# Shaping an antibody against a DUF4286 protein

A single tryptophan sat among the acidic and hydrophobic side chains of a largely helical site on the target, a DUF4286 domain-containing protein from Cytophagales. The binder was an antibody Fv. All structures and effects described here were computed, and none was measured by experiment.

Target sequence: MILYNVTVAIEKTVEEDWKVWMRDIHIPEVMATGAFVEHKFFRVMKEEEESSSYSIQYFAENHSKLQTYLGQHAPGLQQKAGDAFPGKFAAFRTLLQEVE

Starting antibody: VH: EVQLQESGPSLVKPSQTLSLTCSVTGDSITSGDWSWIRKFPGNKLEYMGYILSGDGTLYHPSLKSRISITRDTSKNQYYLQLNSVTTEDTATYYCARYNGGYWGQGTSVTVSS VL: DIVLTQSPATLSVTPGDSVSLSCRASQSVAKFLHWYQQKSHESPRLLIKYADRLESGIPSRFSGSGSGTDFTLSINSVETEDFGMYFCQQIRPGLTTFGGGTKLEIK

Co-folded model of the target and the binder:
């Protein structure tokens, strides 16, 4: 199992709108790509003054499905996120392999 | 400039499959997401679904059992198939870029015996 | 489904008047609502994204406001080319719906 983890720092002024957008629009679109079998959506338990941080975890069965997502789907979905919340968030990504 | 053009039959019999083509010029269909929308008599609009740049699809739940949206990147076209049509599927059908900024001219389809 | 109710159904105005068109959602859609214009025998044209973001190339006399369930499209000093239908759209994947429209017509 491969975990594609996206950490997002979102400005508090748009955080509630962004959470609705993530739940109702963006995560469903990511899942519709067929690359991932499951997702989890967590708030990072750290208080900051101007932003909140979140972890969105997407679970791929193998590297091939993840590489297809990164090559074919991710650029368009990232563009849509930037269009929806221009200048309101920063994101970084971490790939994790399940330890068996 | 992105341009979209619908094509297909103007008359379809009940229980048949409605098949429409959208031809896109001025942009690659792999660079964006592409929708089908219809307008019923009486000006009611319904969003039918869309295909993502990476080939995933999302459909309106009421249509999910009978709708299919596909594409051919070599022709720069995408397609609507709507199975088992009834007279209630009579509408003007539009293809559009997902962001709503570019629409085709629309094609009128009548479902009648 | 999220029902969008637009009011009034018809607005009759003289060029130069300023108007406001209402869209109300049956449940909160946050700011994920778009506004379109459709003139007779034309395709819809996107005016406003995300409740209040003016689309590129749209005249500044158009503006949007609202969040949650109550949304307004405003047109300052209506011009003759503004007559036609106006629709709101909420943008949930698989649950996307449109309002019934408001017709803006010359008095």
């Amino acid at each position: 199992m491969i975990l594609y983890n996206v950490t997002v720092a979102i400005e508090k002024t748009v955080e509630e709108d962004w959470k609705v957008w993530m739940r109702d629009i963006h995560i469903p679109e990511v899942m519709a790509t067929g690359a991932f079998v499951e997702h989890k959506f967590f708030r990072v338990m750290k208080e900051e003054e101007e932003s909140s941080s979140y972890s969105i975890q997407y679970f791929a069965e193998n590297h091939s499905k993840l590489q297809t997502y990164l090559g074919q789907h991710a650029p368009g979905l990232q563009q849509k996120a930037g269009d929806a919340f221009p200048g309101k968030f920063a994101a970084f990504r971490t790939l994790l392999q399940e330890v068996e | 400039e992105v341009q979209l053009q619908e094509s297909g039959p103007s008359l379809v019999k009940p229980s048949q499959t409605l098949s429409l083509t959208c031809s896109v010029t001025g942009d690659s269909i792999t660079s964006g997401d592409w929708s089908w929308i219809r307008k019923f008599p009486g000006n009611k609009l319904e969003y039918m679904g869309y295909i993502l740049s990476g080939d995933g699809t999302l459909y309106h739940p009421s249509l999910k059992s009978r709708i299919s949206i596909t594409r051919d990147t070599s022709k720069n076209q995408y397609y609507l198939q709507l199975n088992s049509v009834t007279t209630e599927d009579t509408a003007t059908y539009y293809c559009a870029r997902y962001n709503g900024g570019y629409w085709g001219q629309g094609t009128s389809v009548t479902v009648s015996s | 489904d999220i029902v969008l109710t637009q009011s009034p159904a018809t607005l009759s105005v003289t060029p130069g008047d300023s108007v406001s068109l209402s869209c109300r959602a049956s449940q909160s859609v946050a700011k994920f609502l778009h506004w379109y214009q459709q003139k007779s025998h034309e395709s819809p044209r996107l005016l406003i994204k995300y409740a209040d973001r003016l689309e590129s190339g749209i005249p500044s006399r158009f503006s949007g406001s609202g969040s949650g369930t109550d949304f307004t499209l405003s047109i300052n000093s209506v011009e003759t080319e503004d007559f036609g239908m106006y629709f709101c759209q909420q943008i949930r994947p698989g649950l996307t719906t449109f309002g019934g429209g408001t017709k803006l017509e010359i008095k």

Numbering runs sequentially along each chain. Each round mutated the parent, meaning the best design up to that point.

## Round 1

Light-chain K31I replaced a CDR-L1 lysine that grazed target Asp17, and light-chain L95N replaced a leucine with no steady contact. With both in place, predicted affinity rose, and this design became the parent. Ile31 packed against Asp17. Its shorter, stiffer side chain may have settled more readily than lysine, though Asn95, still out of contact, could have contributed.

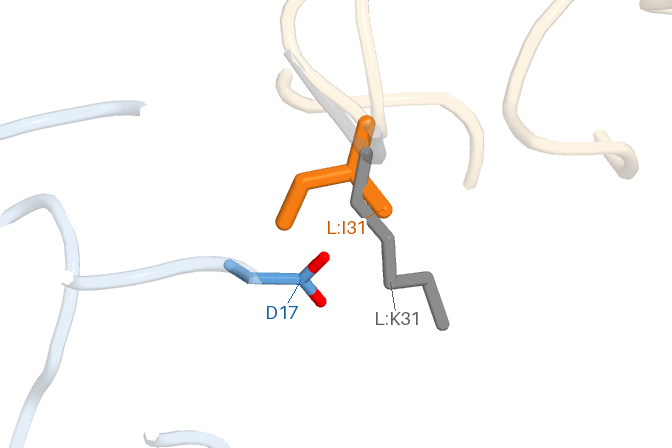
Light-chain K31I beside target Asp17, with the old side chain gray, the new one orange and the target blue. Here and below, any dashes link polar atoms that lie close in one sampled model; the text follows the consensus of the predictions, so the two can differ.

## Round 2

Heavy-chain Y50N removed a tyrosine that packed on and hydrogen-bonded to target Glu29, while light-chain Y50W enlarged one resting on target Ala84. The computed outcome was a large loss, and the parent stayed. No reliable binding arrangement emerged. Asparagine may have been too short to reach Glu29, or tryptophan too bulky.

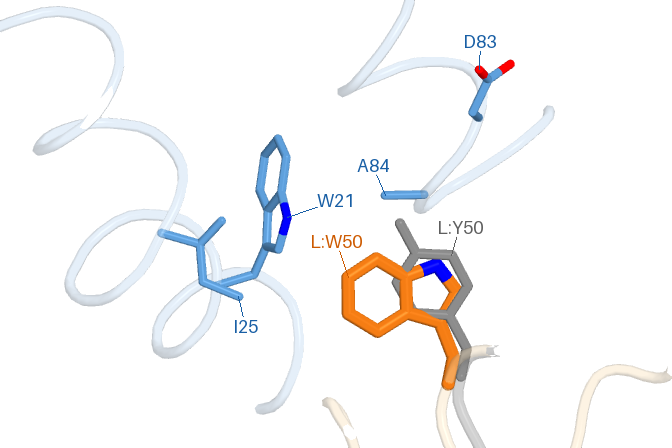
Light-chain Y50W with target Trp21, Ile25, Asp83 and Ala84.

## Round 3

In CDR-H2, heavy-chain G56A changed a glycine that skimmed target Ala32, Thr33 and His73, and heavy-chain L58F changed a leucine lying against target Glu29 and Ala32. The antibody ended up binding better in the model, and both mutations were kept. Ala56 now packed on Ala32, and Phe58 retained the leucine's partners. Together, the methyl group and ring probably covered this patch more fully.

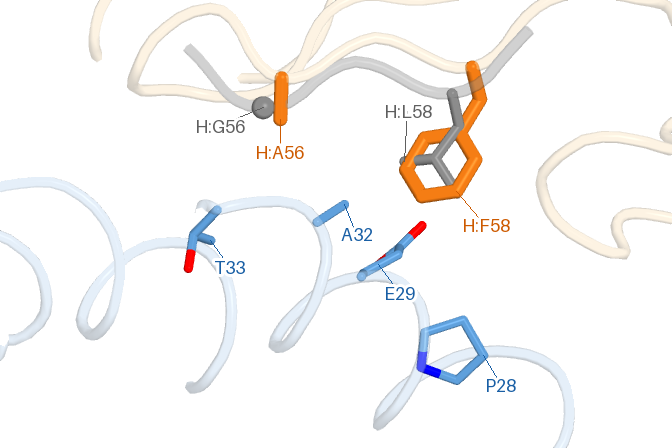
Heavy-chain L58F and G56A with target Pro28, Glu29, Ala32 and Thr33.

## Round 4

Consider heavy-chain F58A, which took the ring off target Glu29 and Ala32, with heavy-chain Y98D, which replaced a CDR-H3 tyrosine packed on target Lys80. The pair sharply worsened predicted binding and was dropped. The complex could not be modelled with confidence. Any attraction between aspartate and lysine seemingly failed to repay the lost aromatic surface.

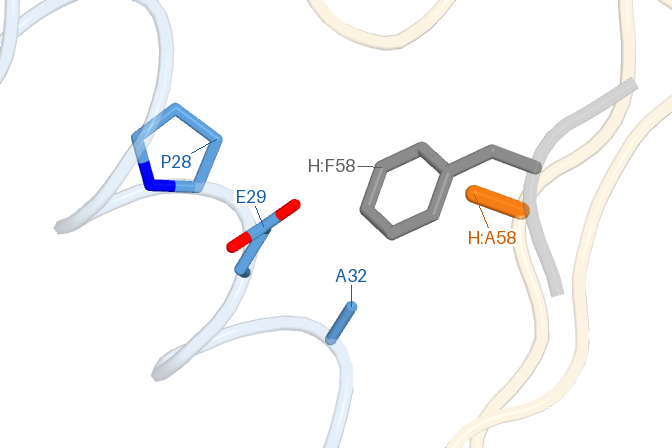
Heavy-chain F58A with target Pro28, Glu29 and Ala32.

## Round 5

Heavy-chain D33E lengthened the aspartate salt-bridged to target Lys80, heavy-chain G54A added a methyl where glycine brushed target His73, and heavy-chain F58Y added a hydroxyl to the ring on Glu29 and Ala32. This variant was expected to grip far more loosely than the parent and was set aside. Its placement was uncertain. Each mutation was conservative, but each added bulk where room may have been scarce.

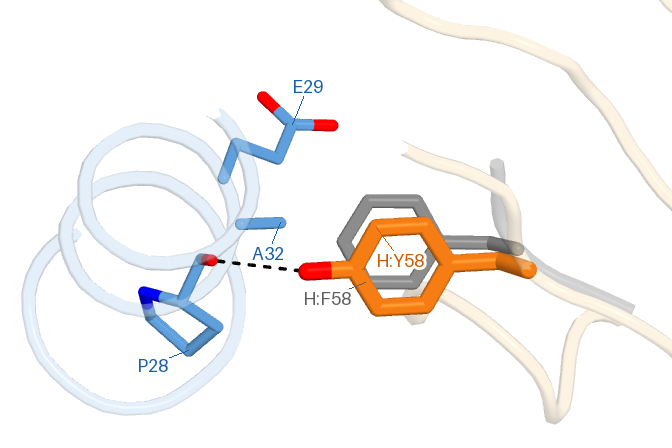
Heavy-chain F58Y with target Pro28, Glu29 and Ala32.

## Round 6

Heavy-chain Y98L replaced the tyrosine on target Lys80, and light-chain I31L reshaped the side chain on target Asp17. The pair was a large predicted loss, so the parent remained. Leu31 still packed on Asp17, but Leu98 only grazed Glu29 and Lys80. Heavy-chain Asp33 also neared the like-charged Glu29. Heavy-chain Ser53 gained a hydrogen bond to the target's Gln72 backbone, and light-chain Arg53 packed on target Pro86, apparently without offsetting the changed fit.

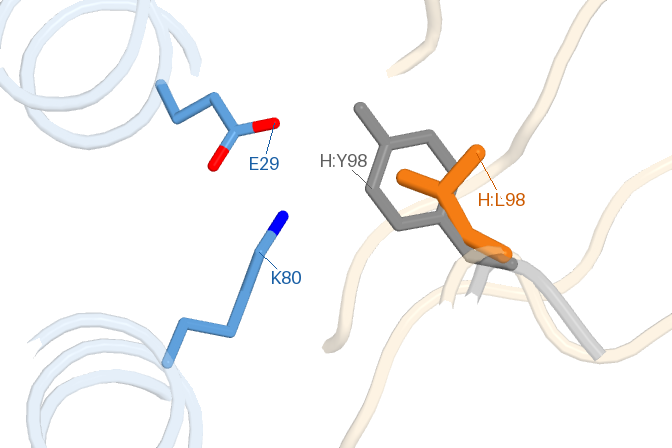
Heavy-chain Y98L with target Glu29 and Lys80.

## Round 7

Heavy-chain S53H enlarged a serine that lightly touched target Gln72 and His73, and heavy-chain F58D replaced the ring on Glu29 and Ala32. Predicted affinity fell steeply, and neither was kept. The model found no dependable pose. An aspartate beside Glu29 would plausibly be repelled, although histidine might also have crowded the site.

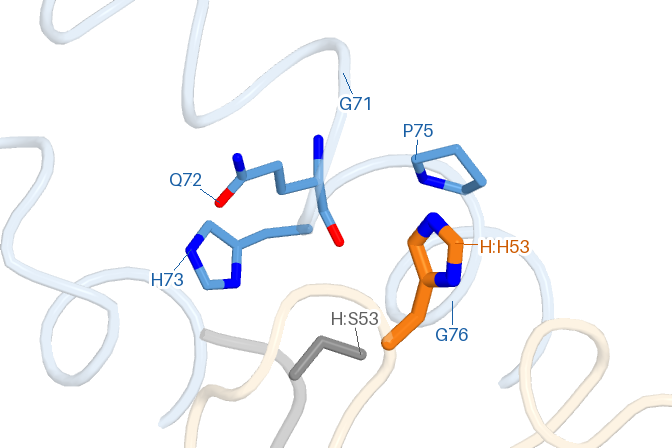
Heavy-chain S53H with target Gln72, His73, Pro75 and Gly76.

## Round 8

Heavy-chain D33Y replaced the salt-bridge partner of target Lys80, while light-chain I91F enlarged a CDR-L3 residue packed on target Ile25. Against the parent, the computed outcome was a large loss, and the pair was discarded. No convincing complex formed. Tyrosine could not supply the charge that matched Lys80, and either ring may have been hard to accommodate.

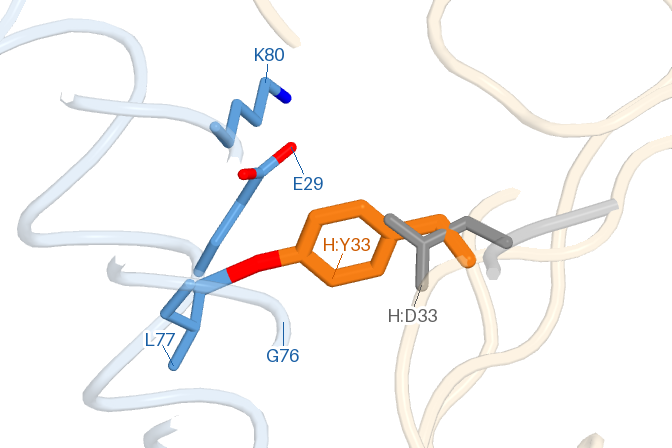
Heavy-chain D33Y with target Glu29, Gly76, Leu77 and Lys80.

## Round 9

Heavy-chain Y50R replaced the tyrosine hydrogen-bonded to target Glu29. Light-chain F32Y added a hydroxyl to a ring nestled among target Val20, Trp21, Ile25 and Phe85. The antibody ended up with much worse predicted binding, leaving the parent in place. Its position on the target was unresolved. Burying a hydroxyl among hydrophobic residues may have been costly, as may exchanging a fitted ring for flexible arginine.

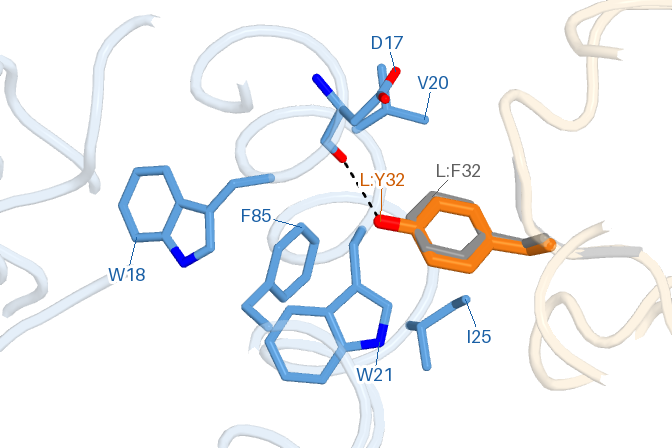
Light-chain F32Y with target Val20, Trp21, Ile25 and Phe85.

## Round 10

Consider light-chain F32L, which shrank the ring in that hydrophobic cluster, and light-chain I91V, which shortened another contact with target Ile25. Together they greatly weakened modelled binding and were not retained. Leu32 reached Trp21 and Ile25 but not Val20 or Phe85, and Val91 hardly met Ile25. The likely cost was packing lost with nothing gained in exchange.

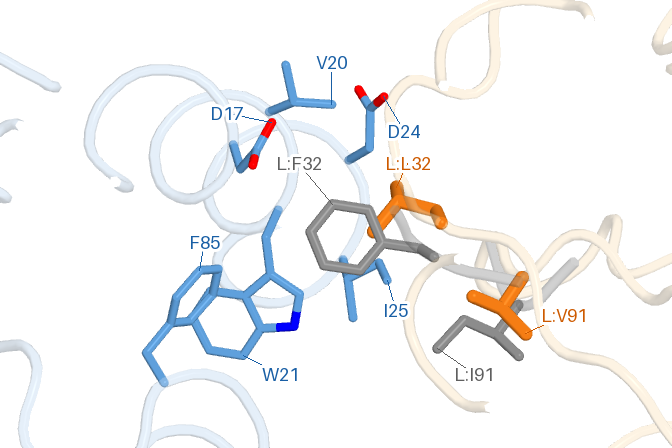
Light-chain F32L and I91V with target Val20, Trp21, Ile25 and Phe85.

## Round 11

Heavy-chain S53H and G54R enlarged small residues skimming the target around His73. Light-chain R53S removed an arginine hydrogen-bonded to the backbone of target Asp83 and Ala84. The predicted grip was far looser than the parent's, and all three were dropped. No trustworthy pose remained to show whether crowding or lost hydrogen bonding mattered more.

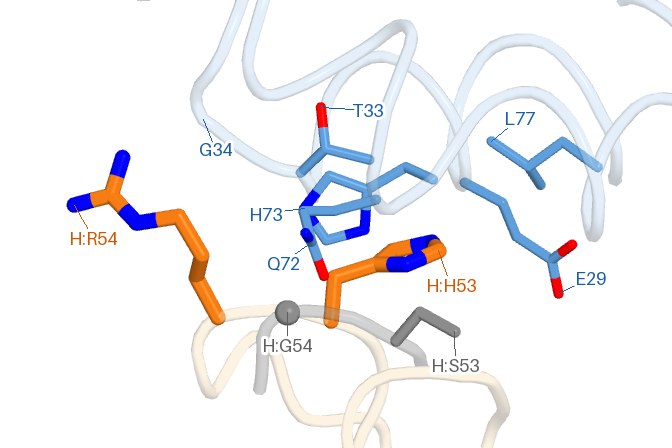
Heavy-chain S53H and G54R with target Glu29, Thr33, Gln72 and His73.

## Round 12

Heavy-chain F58S removed the ring on target Glu29 and Ala32, and light-chain I91F placed one at a position touching target Ile25. This was a large loss for computed binding, so the parent stood. Phe91 still packed on Ile25, but Ser58 made no steady contact. Heavy-chain Ala56 lost Ala32, heavy-chain Tyr98 lost Lys80 and light-chain Pro93 lost Glu29, suggesting a wider loosening.

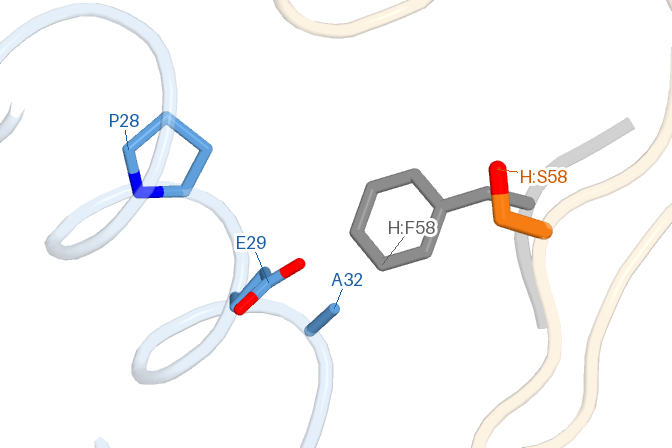
Heavy-chain F58S with target Pro28, Glu29 and Ala32.

## Round 13

Heavy-chain D55G removed an aspartate with no steady contact, and light-chain F32P replaced the ring among target Val20, Trp21, Ile25 and Phe85. Predicted affinity rose, making this the new parent.

Gly55 stayed out of contact, and Pro32 packed only on Ile25, but other light-chain residues rearranged. Ala30 moved from Val20 to Ile25, Ile31 reached Phe85 and Arg53 packed on Pro86, while Ile91 left Ile25. Unlike leucine, proline constrains the backbone and may have reseated CDR-L1. Removing a negative charge near an acidic target could also have helped.

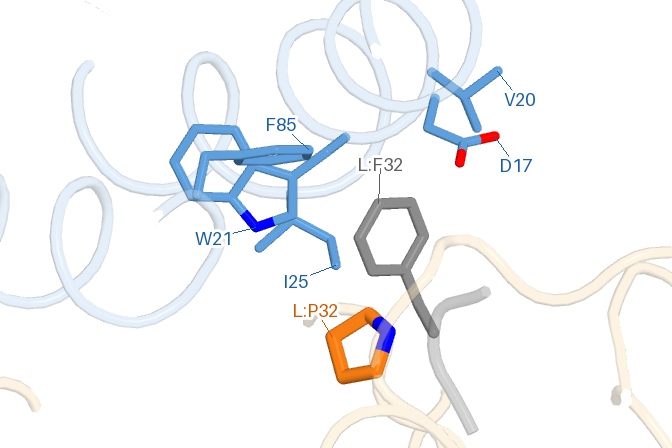
Light-chain F32P with target Val20, Trp21, Ile25 and Phe85.

## Round 14

Heavy-chain Y50K replaced the tyrosine on target Glu29, heavy-chain S53P changed a serine grazing target Gly76, and light-chain P93I replaced a proline packed on target Ile25 and Glu29. The computed outcome was a large loss, and the parent was retained.

Lys50 formed a salt bridge with Glu29 but sat near the like-charged Lys80, and heavy-chain Asp33 approached Glu29. Pro53 made no steady contact. Ile93 packed on Pro28 and Glu29, leaving Ile25, as did light-chain Ala30, which returned to Val20. The new salt bridge apparently could not outweigh repulsion and displaced packing.

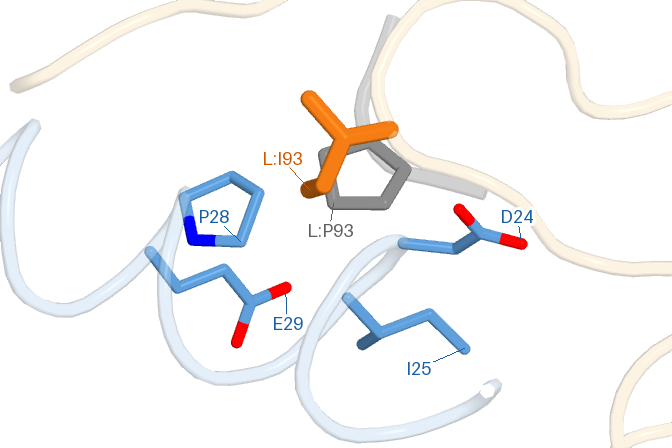
Light-chain P93I with target Asp24, Ile25, Pro28 and Glu29.

## Round 15

Heavy-chain L52I altered the branching of a leucine on target Glu29, and heavy-chain Y98F took the hydroxyl from the tyrosine on target Lys80. The antibody ended up binding far worse in the prediction, and both were discarded. With no credible pose, contacts could not explain the cost of such small changes.

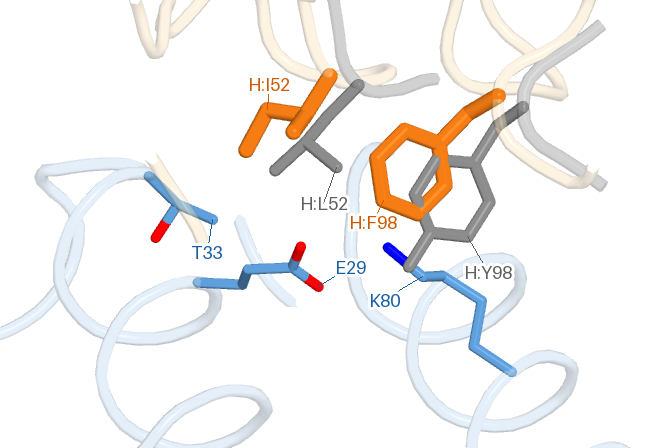
Heavy-chain L52I and Y98F with target Glu29, Thr33 and Lys80.

## Round 16

Consider heavy-chain W34S with light-chain D52T and G94A, all at positions lacking steady target contact. They improved predicted binding and were carried forward. None of the new residues made steady contact either. Heavy-chain Leu52 gained packing on target Leu77, while heavy-chain Tyr98 lost Lys80, light-chain Pro93 lost Glu29 and heavy-chain Asp33 neared Glu29. These mixed shifts did not explain the gain, which may have reflected altered loop support or reduced negative charge.

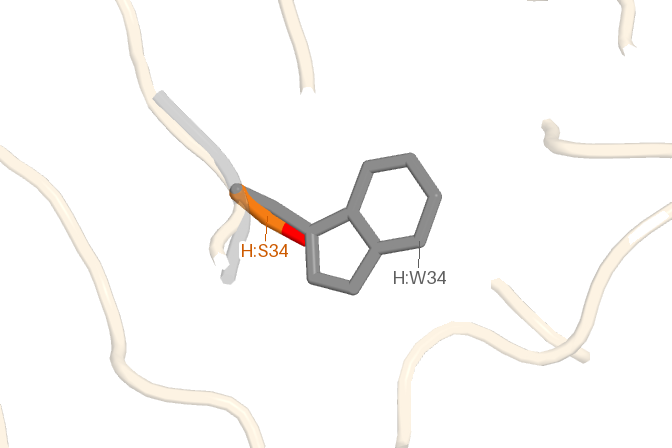
Heavy-chain W34S, with no target residue near enough to be drawn.

## Round 17

Light-chain P32I replaced the proline on target Ile25, and light-chain Y50E replaced the tyrosine on target Asp83 and Ala84. The modelled grip was much looser than the parent's, and neither was adopted. Ile32 packed on Val20, Trp21 and Ile25, and light-chain Ala30 regained Val20, but Glu50 merely brushed Ala84. Trading a ring for an acid near Asp83, or losing proline's rigidity, probably outweighed the added packing.

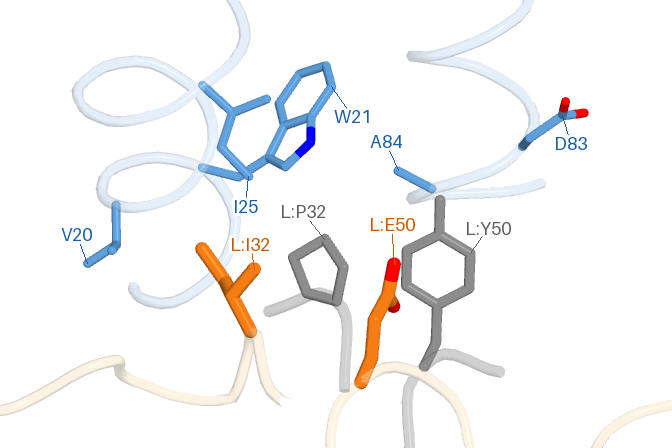
Light-chain P32I and Y50E with target Val20, Trp21, Ile25, Asp83 and Ala84.

## The final design

The best design came from round 16. It carried heavy-chain W34S, D55G, G56A and L58F and light-chain K31I, F32P, D52T, G94A and L95N. It was predicted to bind far better than the starting antibody, with a confidently modelled interface.

Final antibody: VH: EVQLQESGPSLVKPSQTLSLTCSVTGDSITSGDSSWIRKFPGNKLEYMGYILSGGATFYHPSLKSRISITRDTSKNQYYLQLNSVTTEDTATYYCARYNGGYWGQGTSVTVSS VL: DIVLTQSPATLSVTPGDSVSLSCRASQSVAIPLHWYQQKSHESPRLLIKYATRLESGIPSRFSGSGSGTDFTLSINSVETEDFGMYFCQQIRPANTTFGGGTKLEIK

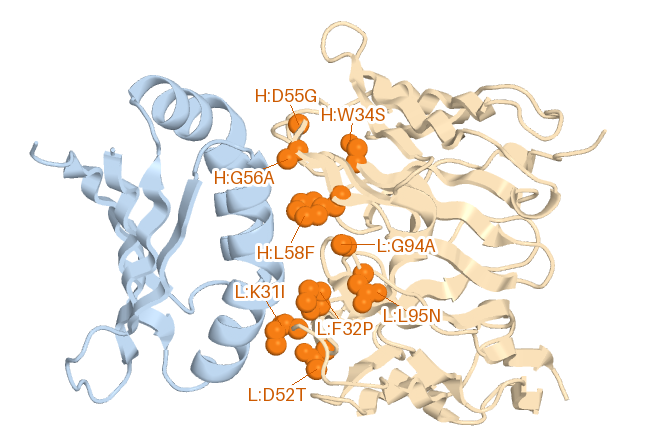
The final complex, with the target pale blue, the antibody pale orange and side chains that differ from the start as orange spheres.

## What this target wants

Around target Glu29 and Ala32, the predictions favored close packing by uncharged heavy-chain residues: Tyr50 with its hydrogen bond, Leu52 reaching across to Leu77, small Ala56 and aromatic Phe58. Heavy-chain Asp33 supplied the salt bridge to target Lys80, and Gly54 made a backbone hydrogen bond to target Gln72.

On the light chain, they favored compact nonpolar residues, with Ile31 on target Asp17 and Trp21, and Ala30, Pro32 and Pro93 around target Ile25. Arg92 paired with target Asp24, while Tyr50 packed on target Asp83 and Ala84 and Arg53 hydrogen-bonded to their backbone.

The predictions disfavored designs with acids at heavy-chain 58 or light-chain 50, positive charges at heavy-chain 50, or larger side chains at heavy-chain 33, 53 and 54. Every design replacing heavy-chain Tyr98 or light-chain Ile91 also fared badly, although neither residue packed on the target in the final model. Because mutations always came in groups, these preferences are inferences from combinations.